An antibody Fv against a Lentilactobacillus Fur family regulator

Our target is a Fur family transcriptional regulator from Lentilactobacillus, possibly just one domain of it: MPAAIEQATKVLKENNFKITKQRRAMIEFLVGTATHKFVEVTSIDDFMRKTFPNMSHNTIYRNISEFANLGIVERQVQGDRASVKFQCDFQHEHHHHFICSNCGKVIELKDCPLSPEITSQLAGCEVTGHLFQIYGLCPQCVNLMNN

Our starting binder is an antibody Fv, with heavy and light variable domains: VH: QVQLQQSDAELVKPGASVKISCKASGYTFTDLEIHWAKQKPEQGLEWIGYIDPEDGETKYNEKFKGKATLTADKSSSTAYMQLNSLTSEDSAVYFCKRDDNEHWGQGTTLTVSS VL: DIQMTQSPASLSVSVGETVTITCRASENIFNAVAWYQQKQGKSPQLLVYAASNLADGVPSRFSGSGSGTQYSLKINSLQSEDFGSYYCQHFDILPETFGGGTRLEIK

Structure prediction before any mutation:
Amino acid sequence: MPAAIEQATKVLKENNFKITKQRRAMIEFLVGTATHKFVEVTSIDDFMRKTFPNMSHNTIYRNISEFANLGIVERQVQGDRASVKFQCDFQHEHHHHFICSNCGKVIELKDCPLSPEITSQLAGCEVTGHLFQIYGLCPQCVNLMNN
Amino acid sequence: QVQLQQSDAELVKPGASVKISCKASGYTFTDLEIHWAKQKPEQGLEWIGYIDPEDGETKYNEKFKGKATLTADKSSSTAYMQLNSLTSEDSAVYFCKRDDNEHWGQGTTLTVSS
Amino acid sequence: DIQMTQSPASLSVSVGETVTITCRASENIFNAVAWYQQKQGKSPQLLVYAASNLADGVPSRFSGSGSGTQYSLKINSLQSEDFGSYYCQHFDILPETFGGGTRLEIK
Repeated sequence: MPAAIEQATKVLKENNFKITKQRRAMIEFLVGTATHKFVEVTSIDDFMRKTFPNMSHNTIYRNISEFANLGIVERQVQGDRASVKFQCDFQHEHHHHFICSNCGKVIELKDCPLSPEITSQLAGCEVTGHLFQIYGLCPQCVNLMNN
Repeated sequence: QVQLQQSDAELVKPGASVKISCKASGYTFTDLEIHWAKQKPEQGLEWIGYIDPEDGETKYNEKFKGKATLTADKSSSTAYMQLNSLTSEDSAVYFCKRDDNEHWGQGTTLTVSS
Repeated sequence: DIQMTQSPASLSVSVGETVTITCRASENIFNAVAWYQQKQGKSPQLLVYAASNLADGVPSRFSGSGSGTQYSLKINSLQSEDFGSYYCQHFDILPETFGGGTRLEIK
């Protein structure tokens, strides 16, 4: 079993979620397809309903919400599409991404953009996380546009 | 043919308890959670909670903890909601529904009156 | 809790008109929204799930749209059987909550 699947399962157990075959299958799919890019929720829904034909759309969306609240996935809406990415380091809530607007490729940014000038504006607040995202075209998509 | 058949309307006195039933047919009862909702006349719907008939796991809206108790009986394919310590604020139509939102019971009218 | 603010509360229109009903969520619900029609004295009937997907048997004059915090139900070429009440509902995180409803009446 890949370490990412075991780590996500551990987070679920620690938060009193049962490890159903449906939840396990969803985690395996996300690790296999969404570790390095955002994947549309409809693709997850299609996979889950093919594997478990009686599973409701509501349960699929609710499982994704639960995973997001536990830091197992990140959720995003761009245009009218909802999408998710599997969290490579879901013990940290400080994620900095470049996201290709064309193909969905994600490049992780190492350095935290949160500066003392910004945090000083939050005096008296308890900061529990942040999200920083840059959108554009990845090198491959830039090359396609120049040809 | 999927159906959720709820028990008949109830007229009860304040302080009593009532148990509303929701009998499922036309599908495998344990496949989907059963949700319950409250609707007062001329008002919106309130979500009460759900039960997973497979293992009896429940989730409640905080507003209804202590007021509502959800149970399910696999052998009769029936979900139940018990409402305790009834007051006039509990007078409403109560619905059960499947987690897929496509199939609702017909509603059970509860009237709490002295 | 995620609050769903539905508008308008009521609308008086004629057959053949186009109607738009909106719901605003107090936070992003990631398209986890359903729309219902409810006739007087009846249970709600699902029209749209997951923001834009029509339920089986629902006429194509109904459509759902939106994302993030803003969602809409549109009825093109209103028919006499479309009068009644309409509700949105989110199913993202618990508790699920409903919009306050829209009464659609014949002018």

Residues prefixed H: or L: belong to the binder's heavy or light chain, and those without a prefix belong to the target. Numbering runs sequentially along each chain and follows no antibody scheme. Every structure and outcome here is computed, and none is measured.

Let's look at the site. Its helical part runs through His57, Asn58, Thr59, Tyr61, Arg62 and Ser65. Strands contribute Arg75, Gln76, Val77, Arg81 and Ala82, and loops add Lys18, Asn54, Ser56 and Asp80. At the start, the heavy chain covers Lys18 and much of the stretch from Asn54 to Thr59, while the light chain covers His57, Tyr61, Ser65 and the strands. Both reach Asn58 and Arg62. Each round alters the best design so far, which we call the incumbent.

Round 1. L:D92Y, in CDR-L3, is predicted to compromise binding severely. The original L:Asp92 hydrogen-bonds to Ser65 through both backbone and side chain, and forms a salt bridge with Arg75. With tyrosine there, the complex cannot be modelled with confidence, so we have no new contacts to read. Plausibly, a large ring does not fit this polar spot. The starting design remains the incumbent.

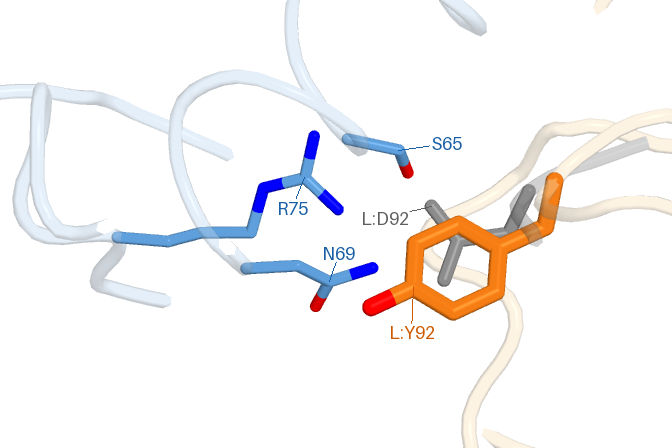
L:D92Y beside Ser65, Asn69 and Arg75, with the old side chain in gray, the new one in orange and target residues in blue. In every panel, a dashed line is a polar contact in that particular model; some don't hold up in repeat predictions, and the text doesn't count them.

Round 2. Should we make L:F30Y, in CDR-L1, recognition of the target is expected to stay about the same. L:Phe30 lies against Arg75, Gln76 and Val77 on the strand, and tyrosine lies against the same residues. Elsewhere, H:Asp99 settles against Ser56. The ring seems to do the work, since the added hydroxyl finds no hydrogen-bond partner on the target. We keep phenylalanine.

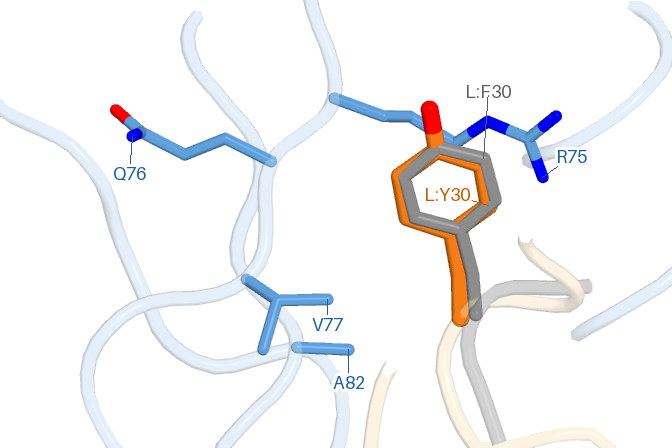
L:F30Y with Arg75, Gln76, Val77 and Ala82.

Round 3. When H:D99N is introduced into CDR-H3, predicted binding improves. The aspartate hydrogen-bonds to Ser56, Thr59 and, through its backbone, Asn58, and asparagine preserves those bonds. It gives up a bond to the Thr59 backbone and a salt bridge with Arg62, while H:Tyr50 comes to rest against that arginine. Why might losing a salt bridge help? Burying a charge is costly, and a neutral amide may serve these polar partners more cheaply, with H:Glu33 still there for Arg62. This design becomes the incumbent.

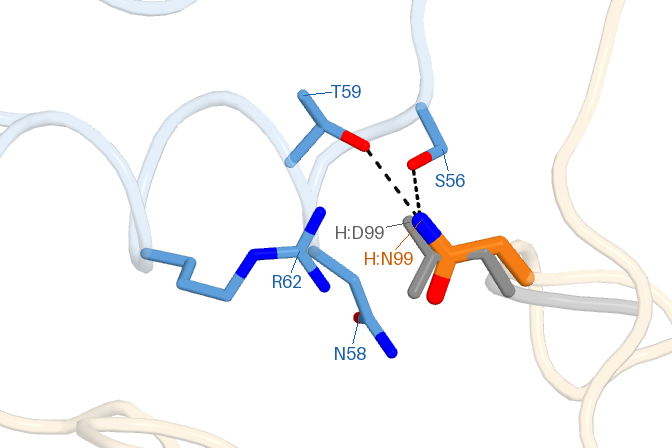
H:D99N with Ser56, Asn58, Thr59 and Arg62.

Round 4. Set against the incumbent, L:F30L comes out worse in the prediction. Leucine still touches Arg75 and reaches Ala82, but loses the ring's contacts with Gln76 and Val77. The neighbours shift too: L:Asn28 gains a backbone hydrogen bond to Arg75, L:Ile93 meets Glu66 and Asn69, and L:Asp92 loses its backbone bond to Ser65. A branched side chain probably covers this surface less well than a flat ring. Phenylalanine stays.

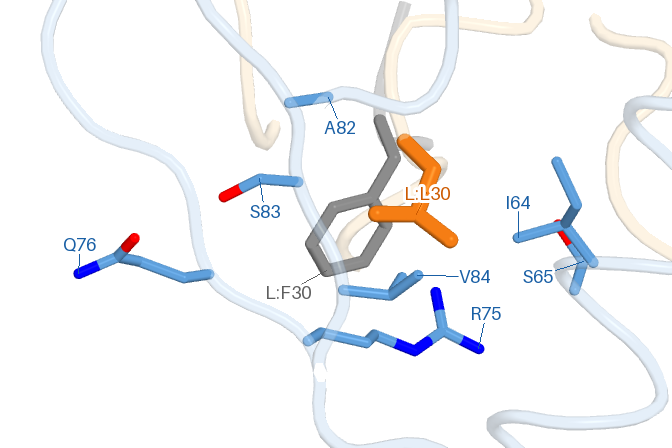
L:F30L with nearby target residues, including Ser65, Arg75, Gln76 and Ala82.

Round 5. Applied to this binder, H:D31Y, in CDR-H1, is predicted to be neutral. The aspartate both touches Asn54 and hydrogen-bonds to it, whereas tyrosine only touches it. So that hydrogen bond seems to count for little, and there appears to be room for a much larger residue. The incumbent stands.

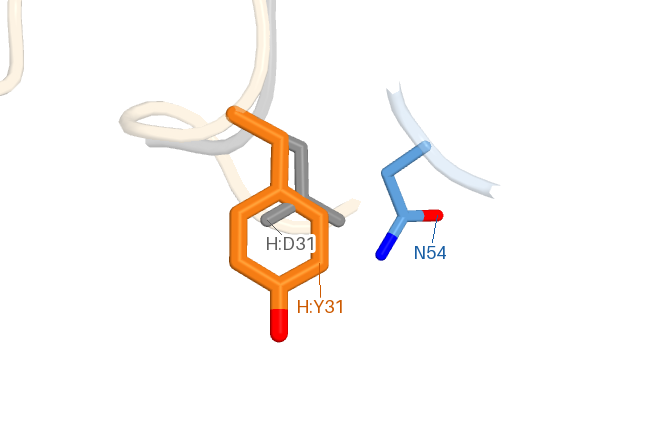
H:D31Y beside Asn54.

Round 6. When you put L:D92E into the binder, predicted affinity falls. Locally, all looks well: glutamate keeps the backbone bond to Ser65 and the Arg75 salt bridge, and adds a side-chain bond to Ser65 that the current incumbent lacks. Further off, L:Glu96 regains a salt bridge with Arg62, but H:Tyr50 and L:Leu94 both lose their packing against that residue. The contacts leave the cause uncertain, though the extra methylene may nudge the loop out of position. We keep aspartate.

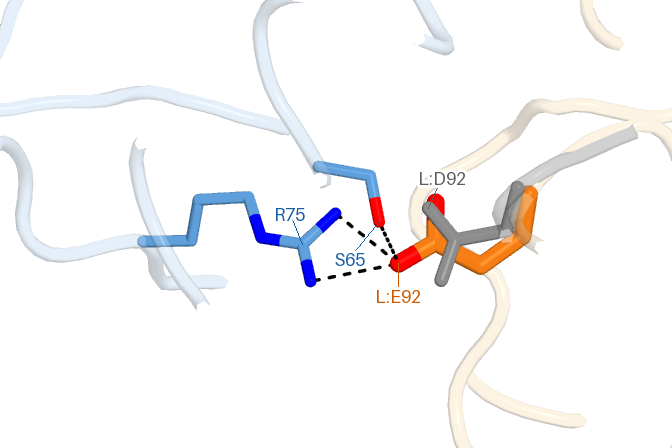
L:D92E with Ser65 and Arg75.

Round 7. H:E57H, in CDR-H2, appears to weaken predicted binding. The glutamate only grazes Lys18, and histidine makes no lasting contact with the target. Meanwhile H:Asp31 stops packing against Asn54, and H:Tyr50 against Arg62. Charges attract without close contact, so an acid near this lysine may contribute more than its faint touch suggests. Glutamate stays.

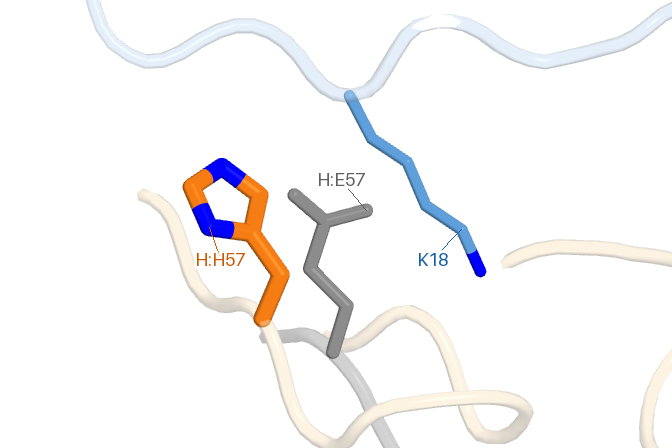
H:E57H near Lys18.

Round 8. Should we make L:D92S, recognition is expected to deteriorate. The backbone hydrogen bond to Ser65 survives, as it needs no particular side chain, but the interaction with Arg75 disappears. Serine is presumably too short to reach the arginine. The incumbent is unchanged.

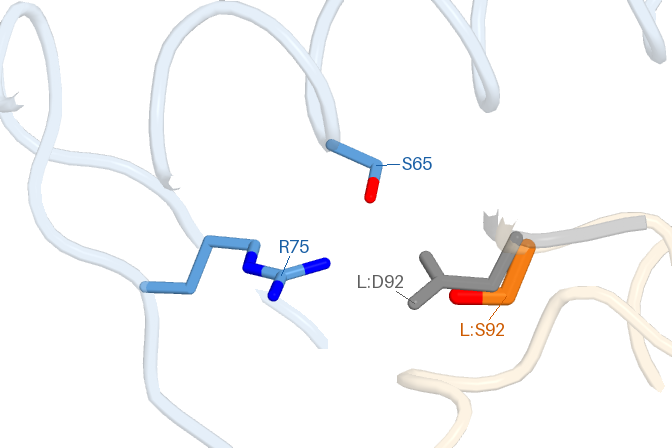
L:D92S with Ser65 and Arg75.

Round 9. When L:N31D is introduced into CDR-L1, modelled binding improves. The asparagine hydrogen-bonds to the backbone of Asp80. Aspartate bonds to the backbone of Ala82 instead, and packs against that residue as well. A carboxylate is a good acceptor for a backbone NH, so the likely gain is a snugger hold on the strand. We carry this substitution forward.

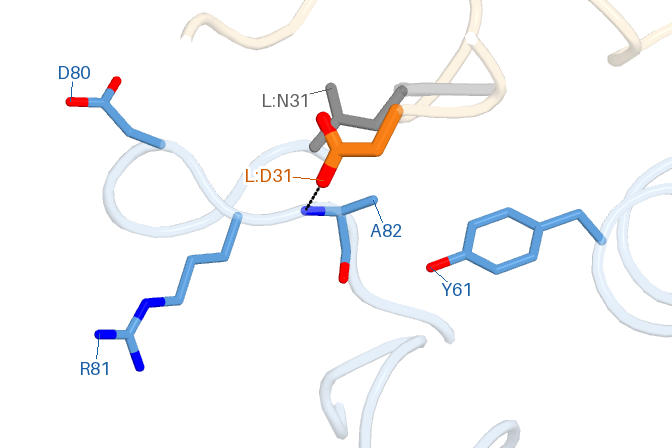
L:N31D with Tyr61, Asp80, Arg81 and Ala82.

Round 10. The pair L:A50P and L:I93N, compared with the incumbent, is computed to bind better. In CDR-L2, L:Ala50 touches Tyr61, and proline extends that contact to His57. Next door, the framework residue L:Tyr49 now leans on Asn58 and hydrogen-bonds to its side chain and backbone. In CDR-L3, L:Ile93 only brushes Ser65 and Asn69, and asparagine brushes just Ser65. Proline may fill space and stiffen its loop, while asparagine may suit a polar rim, but we cannot divide the credit. Both enter the incumbent.

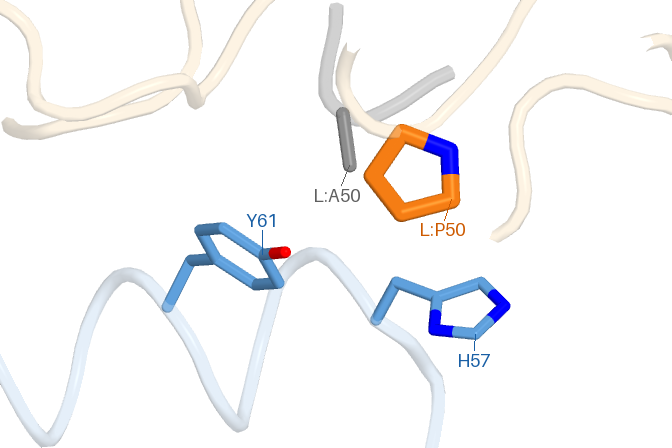
L:A50P with His57 and Tyr61.

Round 11. Applied together, the reversions H:N99D and L:P50A are predicted to be detrimental. Aspartate keeps the bonds to Ser56 and Thr59 and recovers its backbone bond to Asn58 and its Arg62 salt bridge, but H:Tyr50 leaves Arg62. Alanine loses His57, and L:Tyr49 loses its hydrogen bonds to Asn58. New contacts, from H:Leu32 to Ser56 and L:Ser52 to Arg81, evidently do not compensate. This agrees with rounds 3 and 10, although it isolates neither substitution. Asparagine and proline stay.

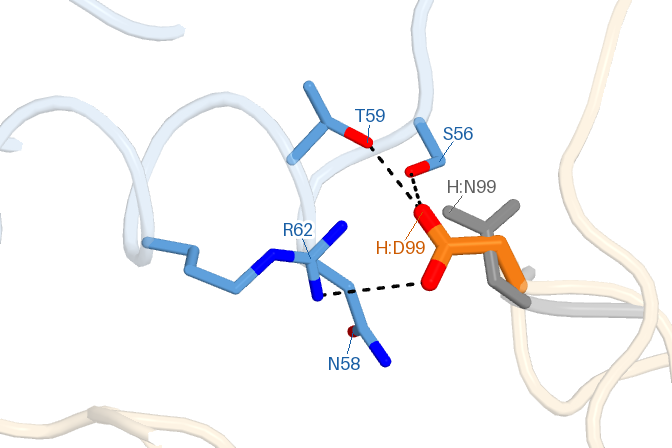
H:N99D with Ser56, Asn58, Thr59 and Arg62.

Round 12. When you put L:F30V into the binder, expected affinity drops. In the current incumbent, the phenylalanine spans Arg75, Gln76 and Ala82. Valine retains Arg75 and Ala82 but no longer reaches Gln76, which suggests it offers too little surface for this patch. We keep the ring.

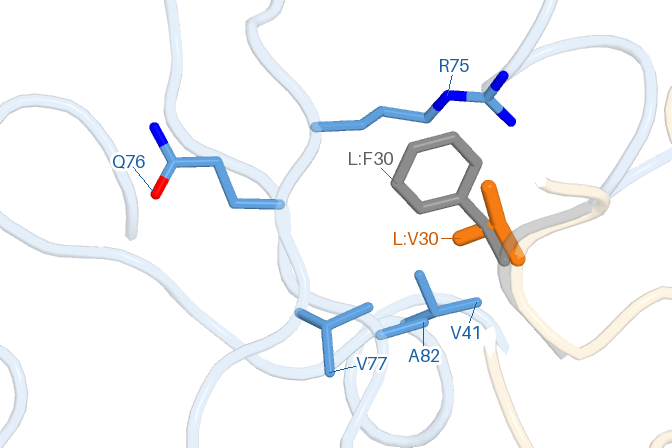
L:F30V with nearby target residues, including Arg75, Gln76, Val77 and Ala82.

Round 13. The combination of H:D31N and L:D92N appears neutral in the prediction. H:Asn31 still touches Asn54 but loses the hydrogen bond, much as tyrosine did. L:Asn92 keeps the backbone bond to Ser65, drops the side-chain one, and meets Arg75 with a hydrogen bond in place of the salt bridge. The substitutions could mask each other, but at L:92 the right length and a polar tip may matter more than charge. That would also fit tyrosine, glutamate and serine. Neither substitution is retained.

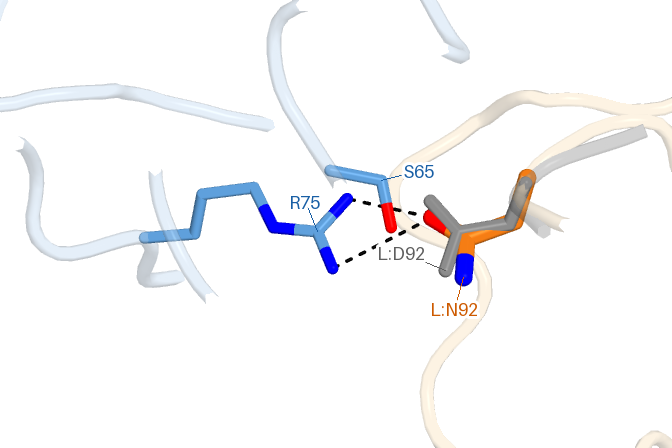
L:D92N with Ser65 and Arg75.

Round 14. Should we make both H:L32F and L:E96H, recognition is predicted to deteriorate. In CDR-H1, H:Leu32 makes only glancing contact with Asn54 and Ser56, and phenylalanine with Asn54 alone. In CDR-L3, L:Glu96 has a salt bridge to Arg62, whereas histidine merely skims Asn58. L:Asn93 gains a bond to Asn69, but H:Asn101 and L:Tyr49 each lose one to Asn58, and L:Phe91 comes off Tyr61. Losing the salt bridge is a plausible cause, though the added bulk in the heavy chain could contribute. The incumbent stands.

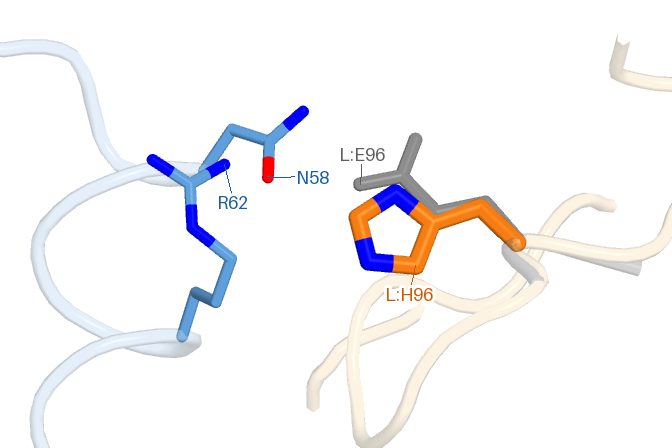
L:E96H with Asn58 and Arg62.

Round 15. When L:F30L is introduced again, now into the updated incumbent, predicted binding declines. This time leucine touches Arg75, Gln76 and Ala82, just as phenylalanine does, so the partners alone do not explain the loss. Taken with the tyrosine and valine results, it suggests that a broad aromatic face suits this surface, perhaps by lying along the arginine. Phenylalanine stays.

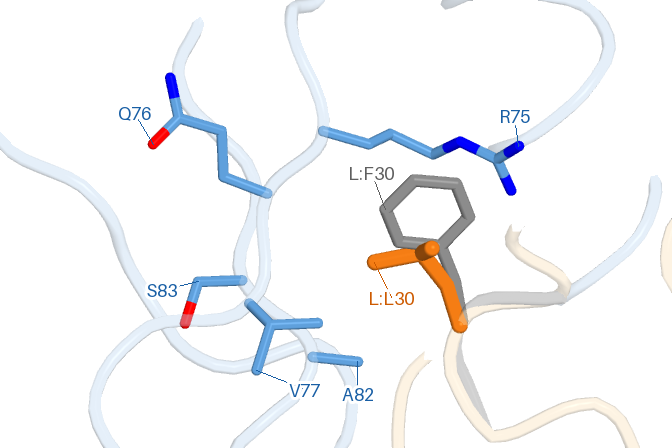
L:F30L with Arg75, Gln76, Val77, Ala82 and Ser83.

The best design overall is therefore the one from round 10, carrying H:D99N, L:N31D, L:A50P and L:I93N. Its interface is modelled with confidence, and it is predicted to bind far better than the starting design.

Here is its sequence: VH: QVQLQQSDAELVKPGASVKISCKASGYTFTDLEIHWAKQKPEQGLEWIGYIDPEDGETKYNEKFKGKATLTADKSSSTAYMQLNSLTSEDSAVYFCKRNDNEHWGQGTTLTVSS VL: DIQMTQSPASLSVSVGETVTITCRASENIFDAVAWYQQKQGKSPQLLVYPASNLADGVPSRFSGSGSGTQYSLKINSLQSEDFGSYYCQHFDNLPETFGGGTRLEIK

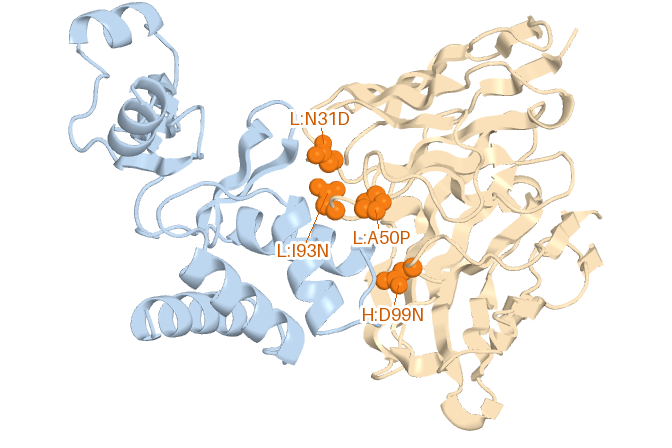
The whole final complex, with the target in pale blue, the binder in pale orange and the side chains that differ from the start as orange spheres.

So what does this target want? Along the strands, the predictions favor an aromatic ring at L:30 against Arg75 and Gln76, and aspartate at L:31 for the Ala82 backbone. At L:92 they favor aspartate between Ser65 and Arg75, with asparagine apparently tolerated.

On the helix, they favor neutral asparagine at H:99 for Ser56 and Thr59, and proline at L:50 against His57 and Tyr61, though proline's gain comes paired with L:Asn93. In the best model, L:Tyr49 and H:Asn101 hydrogen-bond to Asn58, L:Phe91 packs against Asn58 and Tyr61, and Arg62 is held by H:Glu33, L:Glu96, H:Tyr50 and L:Leu94. Acids at H:55 and H:57 face Lys18, and H:31 looks permissive.

The predictions argue against leucine or valine at L:30, histidine at H:57, and the pairing of H:Phe32 with L:His96. At L:92 they disfavor a side chain that is shorter, longer or, above all, as bulky as tyrosine.